Substitutions in a minibinder against SlyA

The target is the transcriptional regulator SlyA from Lachnospiraceae.

Target sequence: METNIAPGLRFSILDREFKRKLEERANRMGLTAVQLRVLGELSRAESMGACEINQKDLEKALAVTHPTMTEIIKRLEKKKAVICTQSKVDARYKKINCADEYKNIHIELKKMDWEIFNKICAGIPEEDIQTFLKASEKMLENIEK

Starting binder: SESMKQFLKDLASFADFLYNLFKQFLGEDGKSPGGRTEEELAELVQKAKDKLDEEADKYEDDQ

This is the structural model for those sequences.
């Protein structure tokens, strides 16, 4: 017996609620959620001793297209939340750093993500989550073929 | 309402949700339950989203 519920609709609700809750937290900081994630990635990479981070690195880390990331970085630079300087490795590229105000924001972002997902996943055994993620990974492979 | 285009857009939204969830459950080796690194997951998710967008464009019902 098949349900009449559209599976995609149910899944979009989960993404919408996760993004909505993250957006609420980002807005308290004067940021959008995607801006917070860019700052988080810069903060995390710098804390791990990365020498230079460029736009391509952020695009890969956040699964965001080139035009979208360009606009995000432009807006963050206007807010003085990131600093773009000429690369010491290749003068054709700009390295991107988070402003000192945000040097530890990756710790707060990781906490925010955990809190949101902990509520969404409440009552689900971790082994079930692992199985779901493994199956979901296979479904993504099948879609992209 | 529930066009095929909207369904495919909903699946693309879910791929984003999954990417963020995968990042919370990377193992100590930095890999997902399916054995992918964060960079490999980002690429997989983007390719799946691109494919879903391509398929959705075949259904131009909601202009």

Every structure and binding outcome here comes from computation rather than experiment.

1. Q: How do the binder substitutions K9R and L21M affect complex formation? A: It is predicted to be favoured, and this variant becomes the incumbent, the design to beat. In the binder's first helix, Met21 keeps leucine's contacts with target Phe117 and Leu133 and adds Phe132. Its flexible chain may suit this hydrophobic patch. Binder position 9 makes no lasting contact either way, though neither substitution is tested alone.

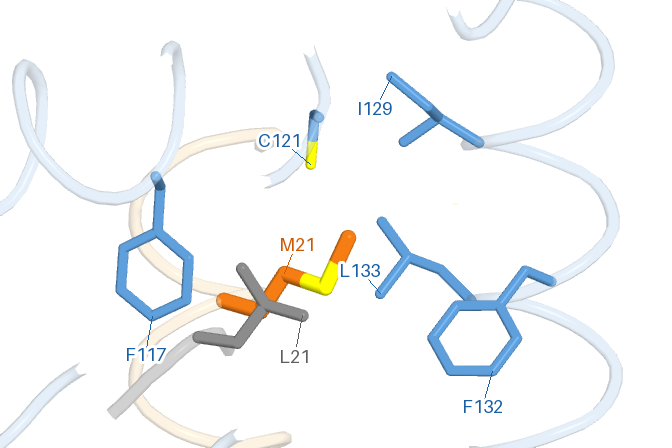
L21M, with the old side chain gray and the new one orange, beside target Phe117, Phe132 and Leu133 in blue. Throughout, dashed lines are the polar contacts of just the one model drawn; the text goes by what most predictions agree on, which may be fewer bonds.

2. Q: Can I order F22Y, L44G, A48S and K49R without worrying about losing binding? A: No, predicted binding drops. Binder Tyr22 gains hydrogen bonds to target Ser136 and the Glu137 backbone, but Gly44 gives up leucine's packing against target Leu140 and Glu141. Binder Ser48 and Arg49 only graze the target, and the binder shifts. The new polar bonds may not repay the lost packing.

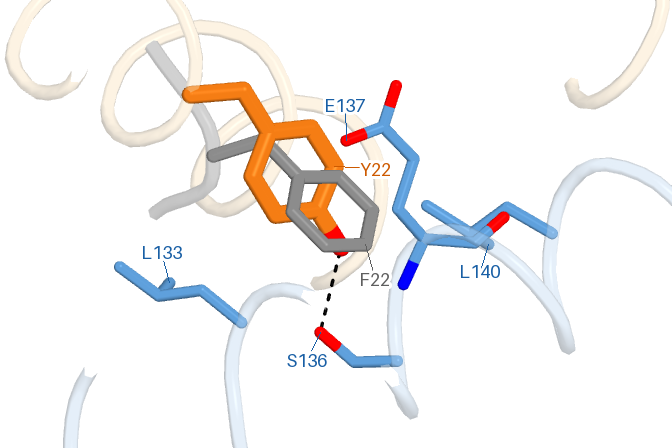
F22Y beside target Leu133, Ser136, Glu137 and Leu140.

3. Q: Is the variant with F17Y, Q24H, P33A and G35S a downgrade from the incumbent? A: Yes, a large predicted downgrade. It cannot be placed reliably on the target, so its contacts are unknown. The incumbent's Phe17 sits among target Leu14, Asp15, Phe18 and Phe117, where burying a hydroxyl could be costly. Binder Gln24 and Pro33 also made contacts, so the cause remains open.

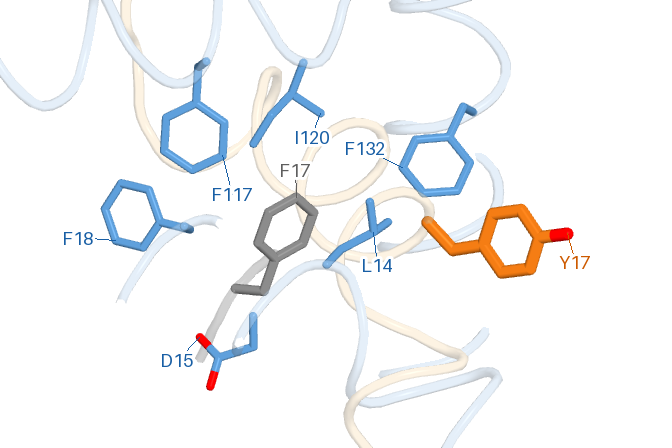
F17Y laid onto the earlier pose, near target Leu14, Asp15, Phe18 and Phe117.

4. Q: Does the variant with F7Y, A15L, M21F and A48G bind more tightly than the incumbent? A: No, less tightly, as modelled. Binder Leu15 gains target Leu140 and Ile143, and Phe21 adds target Cys121. However, binder Gly48 scarcely reaches target Ile143, and binder Leu18 loses target Leu140. The larger side chains may crowd their neighbours, and glycine may loosen the second helix.

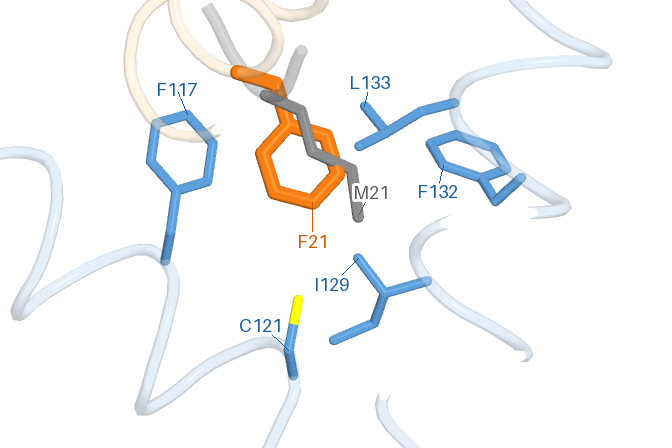
M21F beside target Phe117, Cys121, Phe132 and Leu133.

5. Q: What do D10V and S32N do to complex formation? A: It is predicted to be strongly disfavoured. No dependable bound arrangement emerges. In the incumbent, Asp10 rests against target Ser12, and the loop's Ser32 hydrogen-bonds to target Glu137. Asparagine might be too long to preserve that bond, but its effect cannot be separated from valine's.

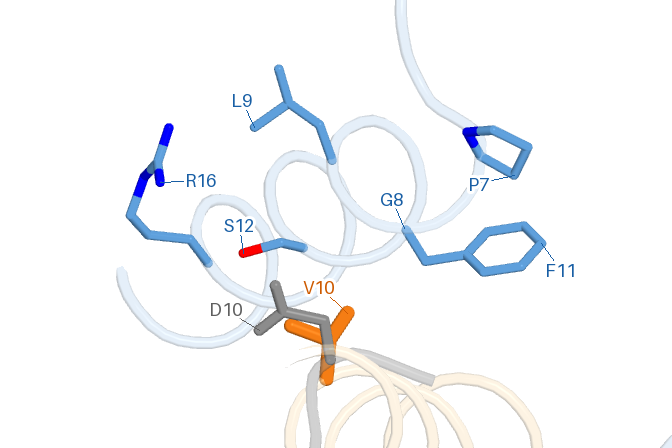
D10V beside target Gly8, Leu9 and Ser12.

6. Q: Can I introduce E2Y and E38R without losing binding? A: Yes, predicted binding improves greatly, and both are carried forward. Neither glutamate had a stable partner. Binder Tyr2 now lies against target Ala6 and Pro7 and hydrogen-bonds to the Gly8 backbone. In the binder's second helix, Arg38 forms a salt bridge with target Glu41 and packs against Arg44 despite their like charges. Either new anchor could account for the gain.

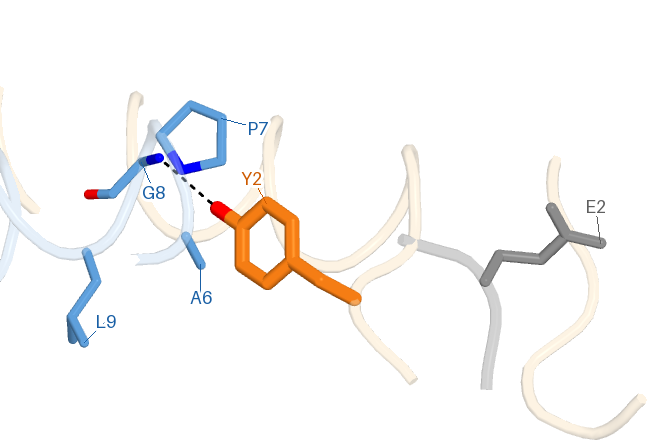
E2Y near target Ala6, Pro7 and Gly8, with the old binder laid onto the new pose.

7. Q: Should M21F with R38K be considered a downgrade? A: Yes, a large one is predicted. Binder Phe21 again adds target Cys121. Binder Lys38 loses the bridge to target Glu41 and the packing against Arg44, yet stays near the latter's positive charge. Charge alone may not replace arginine's reach and flat end group, although phenylalanine could share the blame.

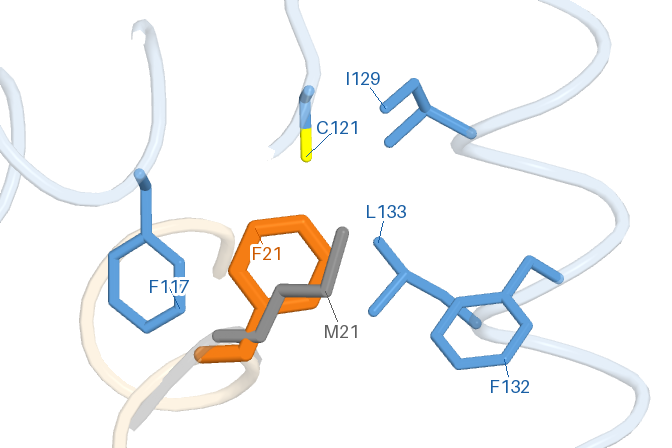
M21F among target Phe117, Cys121, Ile129 and Phe132.

8. Q: Does the variant with L11M and S32E bind more tightly than the incumbent? A: No, it is expected to bind far less tightly. Binder Met11 keeps leucine's contact with target Phe11. Binder Glu32 replaces a hydrogen bond to target Glu137 with a nearby negative charge, and binder Pro33 loses target Lys134. Repulsion at the loop is the likelier cause.

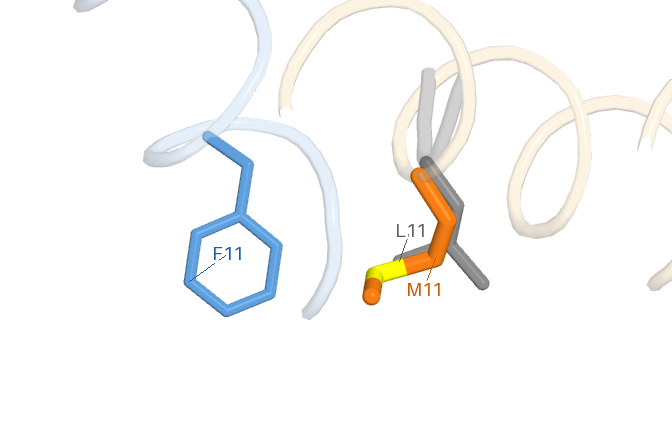
L11M beside target Phe11.

9. Q: How do Y2D, D10E, F14A and P33V affect complex formation? A: It is predicted to be heavily disfavoured. Binder Asp2 loses tyrosine's hold on target Ala6, Pro7 and Gly8. Binder Glu10 retains only target Ser12, and Ala14 keeps target Phe11 but loses Phe132. Binder Val33 preserves proline's contacts, which suggests that the damage lies mainly toward the binder's amino terminus.

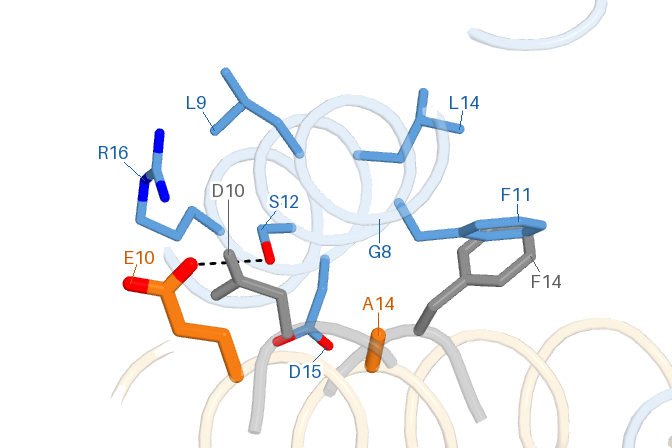
D10E and F14A beside target Gly8, Phe11 and Ser12.

10. Q: Can I order D10S, D16T, Y19L and K47R without sacrificing binding? A: Yes, binding is predicted to improve, and this becomes the incumbent. Binder Arg47 keeps lysine's packing against target Glu144 and adds a salt bridge. The other substitutions shed hydrogen bonds to the backbones of target Leu9 and Ala61 and a bridge to target Lys19, which now bonds to binder Ser13. Removing binder Asp16 also takes a negative charge away from target Asp15. That relief and the new bridge may outweigh the losses, which include binder Tyr2's hydrogen bond.

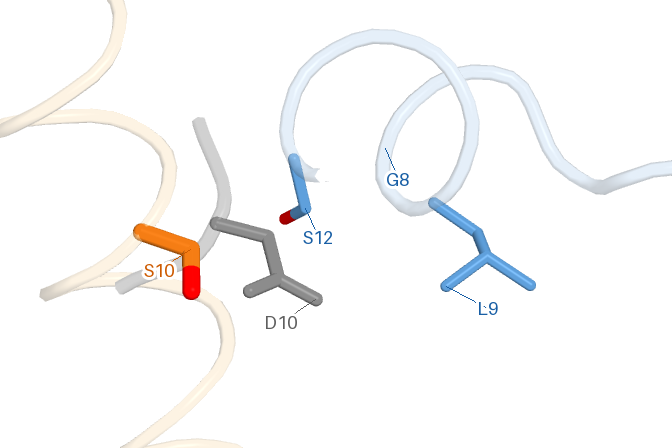
D10S beside target Gly8, Leu9 and Ser12.

11. Q: Do F17M, R36H, R38K and K51F amount to a downgrade? A: Yes, a severe predicted downgrade. With no trustworthy placement, only the old contacts offer clues. Binder Arg36 bridged target Glu137 and Glu141, and Arg38 bridged target Glu41. Shorter, mostly neutral histidine is unlikely to serve a pair of glutamates, and losing the binder's Phe17 ring may add to the cost.

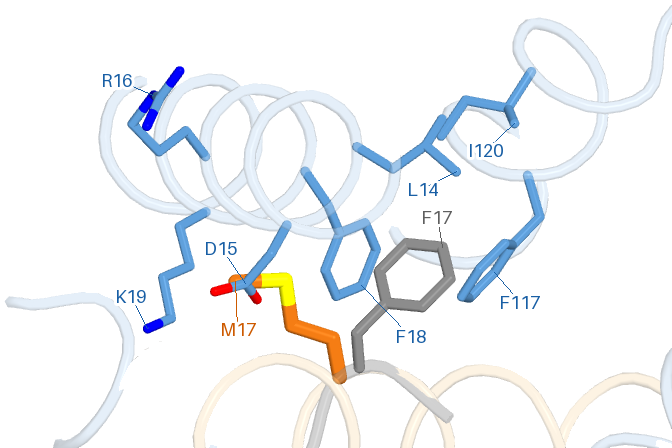
F17M laid onto the earlier pose, near target Leu14, Phe18 and Phe117.

12. Q: Do F17D, Q24M, A42T and V45L give tighter binding? A: No, computed binding is much weaker. Binder Asp17 gains a salt bridge to target Lys19, but loses Leu14 and Phe117 and sits near the target's negative Asp15. Binder Met24 and Thr42 keep the earlier contacts, while position 45 remains marginal. Putting a charge in a largely hydrophobic site is probably the main fault.

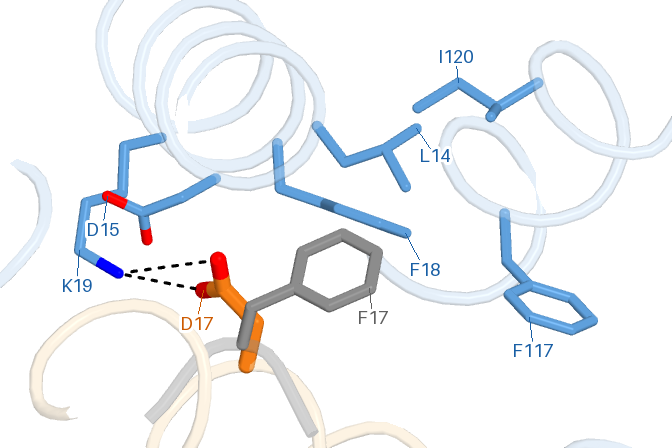
F17D beside target Leu14, Asp15, Phe18 and Lys19.

13. Q: What is the effect of M21L and P33A on complex formation? A: It is predicted to be disfavoured. Binder Ala33 keeps target Lys134 but loses Gln130 and Leu133, so proline's ring may supply both packing and loop rigidity. Binder Leu21 here touches the same residues as methionine, including target Phe132, so those contacts do not explain any preference between the two.

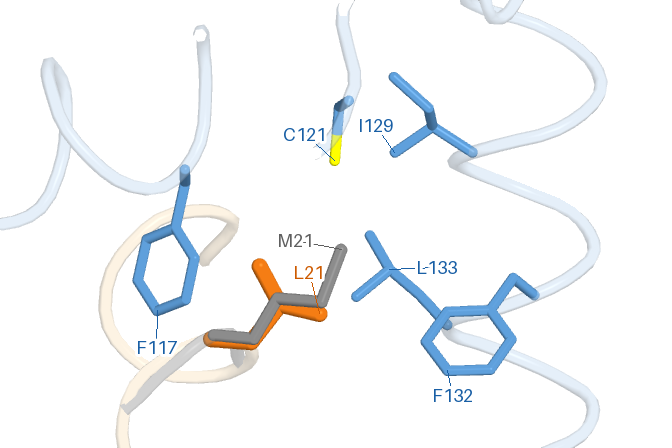
M21L beside target Phe117, Phe132 and Leu133.

14. Q: Can I make F22V and A48E and still keep binding? A: No, predicted binding falls sharply. The modelled complex is too uncertain to interpret. Binder Phe22 had covered target Leu133, Ser136, Glu137 and Leu140, while binder Ala48 also met Leu140. Valine may be too small for the first site, and glutamate too large and polar for the second.

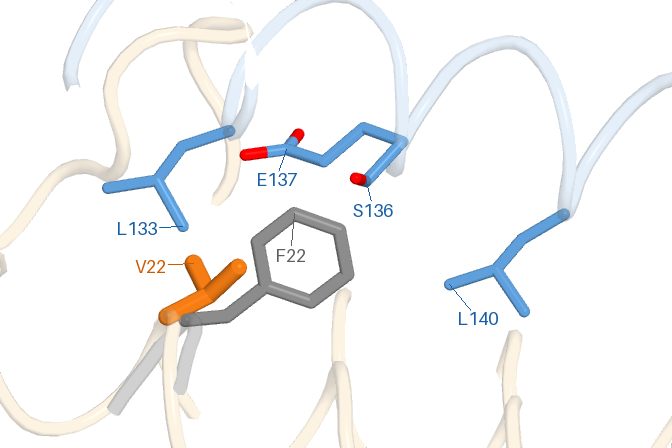
F22V beside target Leu133, Ser136, Glu137 and Leu140.

15. Q: Is L44A with R47Y a step down from the incumbent? A: Yes, a large predicted step down. Binder Leu44 lay against target Leu140, Glu141 and Glu144, whereas alanine only brushes Leu140. Binder Tyr47 still touches target Glu144 but cannot form a salt bridge. Binder Phe22 and Ala48 also lose target Leu140, suggesting that the surrounding patch loosens.

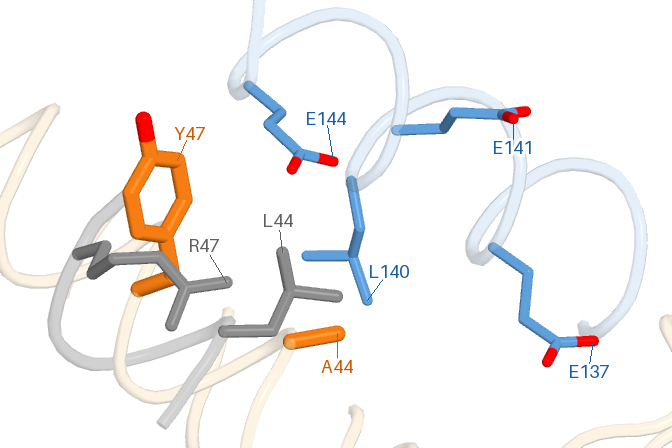
L44A and R47Y beside target Leu140, Glu141 and Glu144.

16. Q: Does the variant with K23H and L41Q bind more tightly than the incumbent? A: No, less tightly by prediction. Binder His23 loses lysine's hydrogen bond to the backbone of target Ala61, perhaps for lack of reach. Binder Gln41 only skims target Glu137, against which leucine had packed. Either loss could matter.

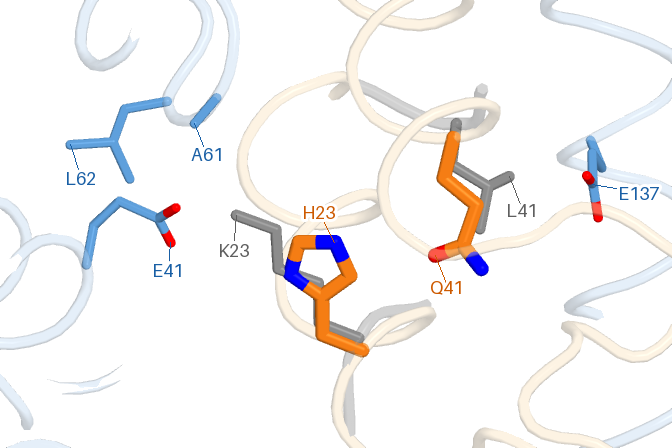
K23H and L41Q with target Glu41, Ala61, Leu62 and Glu137.

The best design is variant 10, predicted to bind far better than the start, with a confidently modelled interface. It carries E2Y, K9R, D10S, D16T, Y19L, L21M, E38R and K47R.

Final binder: SYSMKQFLRSLASFATFLLNMFKQFLGEDGKSPGGRTREELAELVQRAKDKLDEEADKYEDDQ

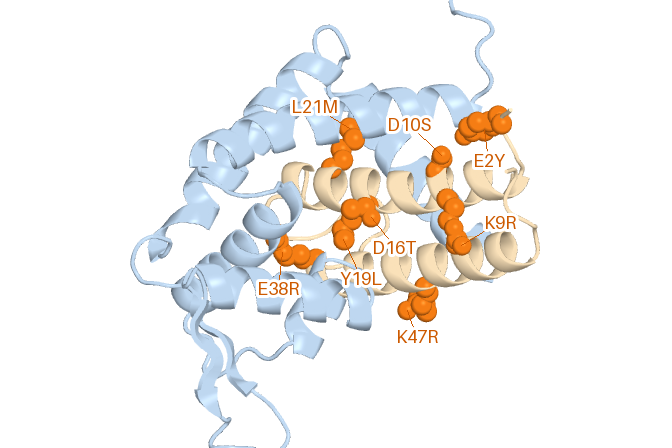
The final complex, with the target pale blue, the binder pale orange and side chains that differ from the start as orange spheres.

Because the substitutions come in groups, the preferences at single positions are inferences. The predictions favour a hydrophobic face on the binder's first helix: Phe17 against target Leu14, Phe18 and Phe117, flexible Met21 against target Phe132 and Leu133, and Phe22 reaching target Leu140. In the binder's loop, they favour small, hydrogen-bonding Ser32 beside target Glu137, followed by rigid Pro33. Binder Leu41 and Leu44 supply the second helix's packing.

Around this core, the predictions favour binder arginines paired with target glutamates: Arg36 with Glu137 and Glu141, Arg38 with Glu41, and Arg47 with Glu144. They argue against replacing these arginines, shrinking the large hydrophobic side chains, putting phenylalanine at binder position 21, or placing acidic residues at binder positions 17, 32 and 48.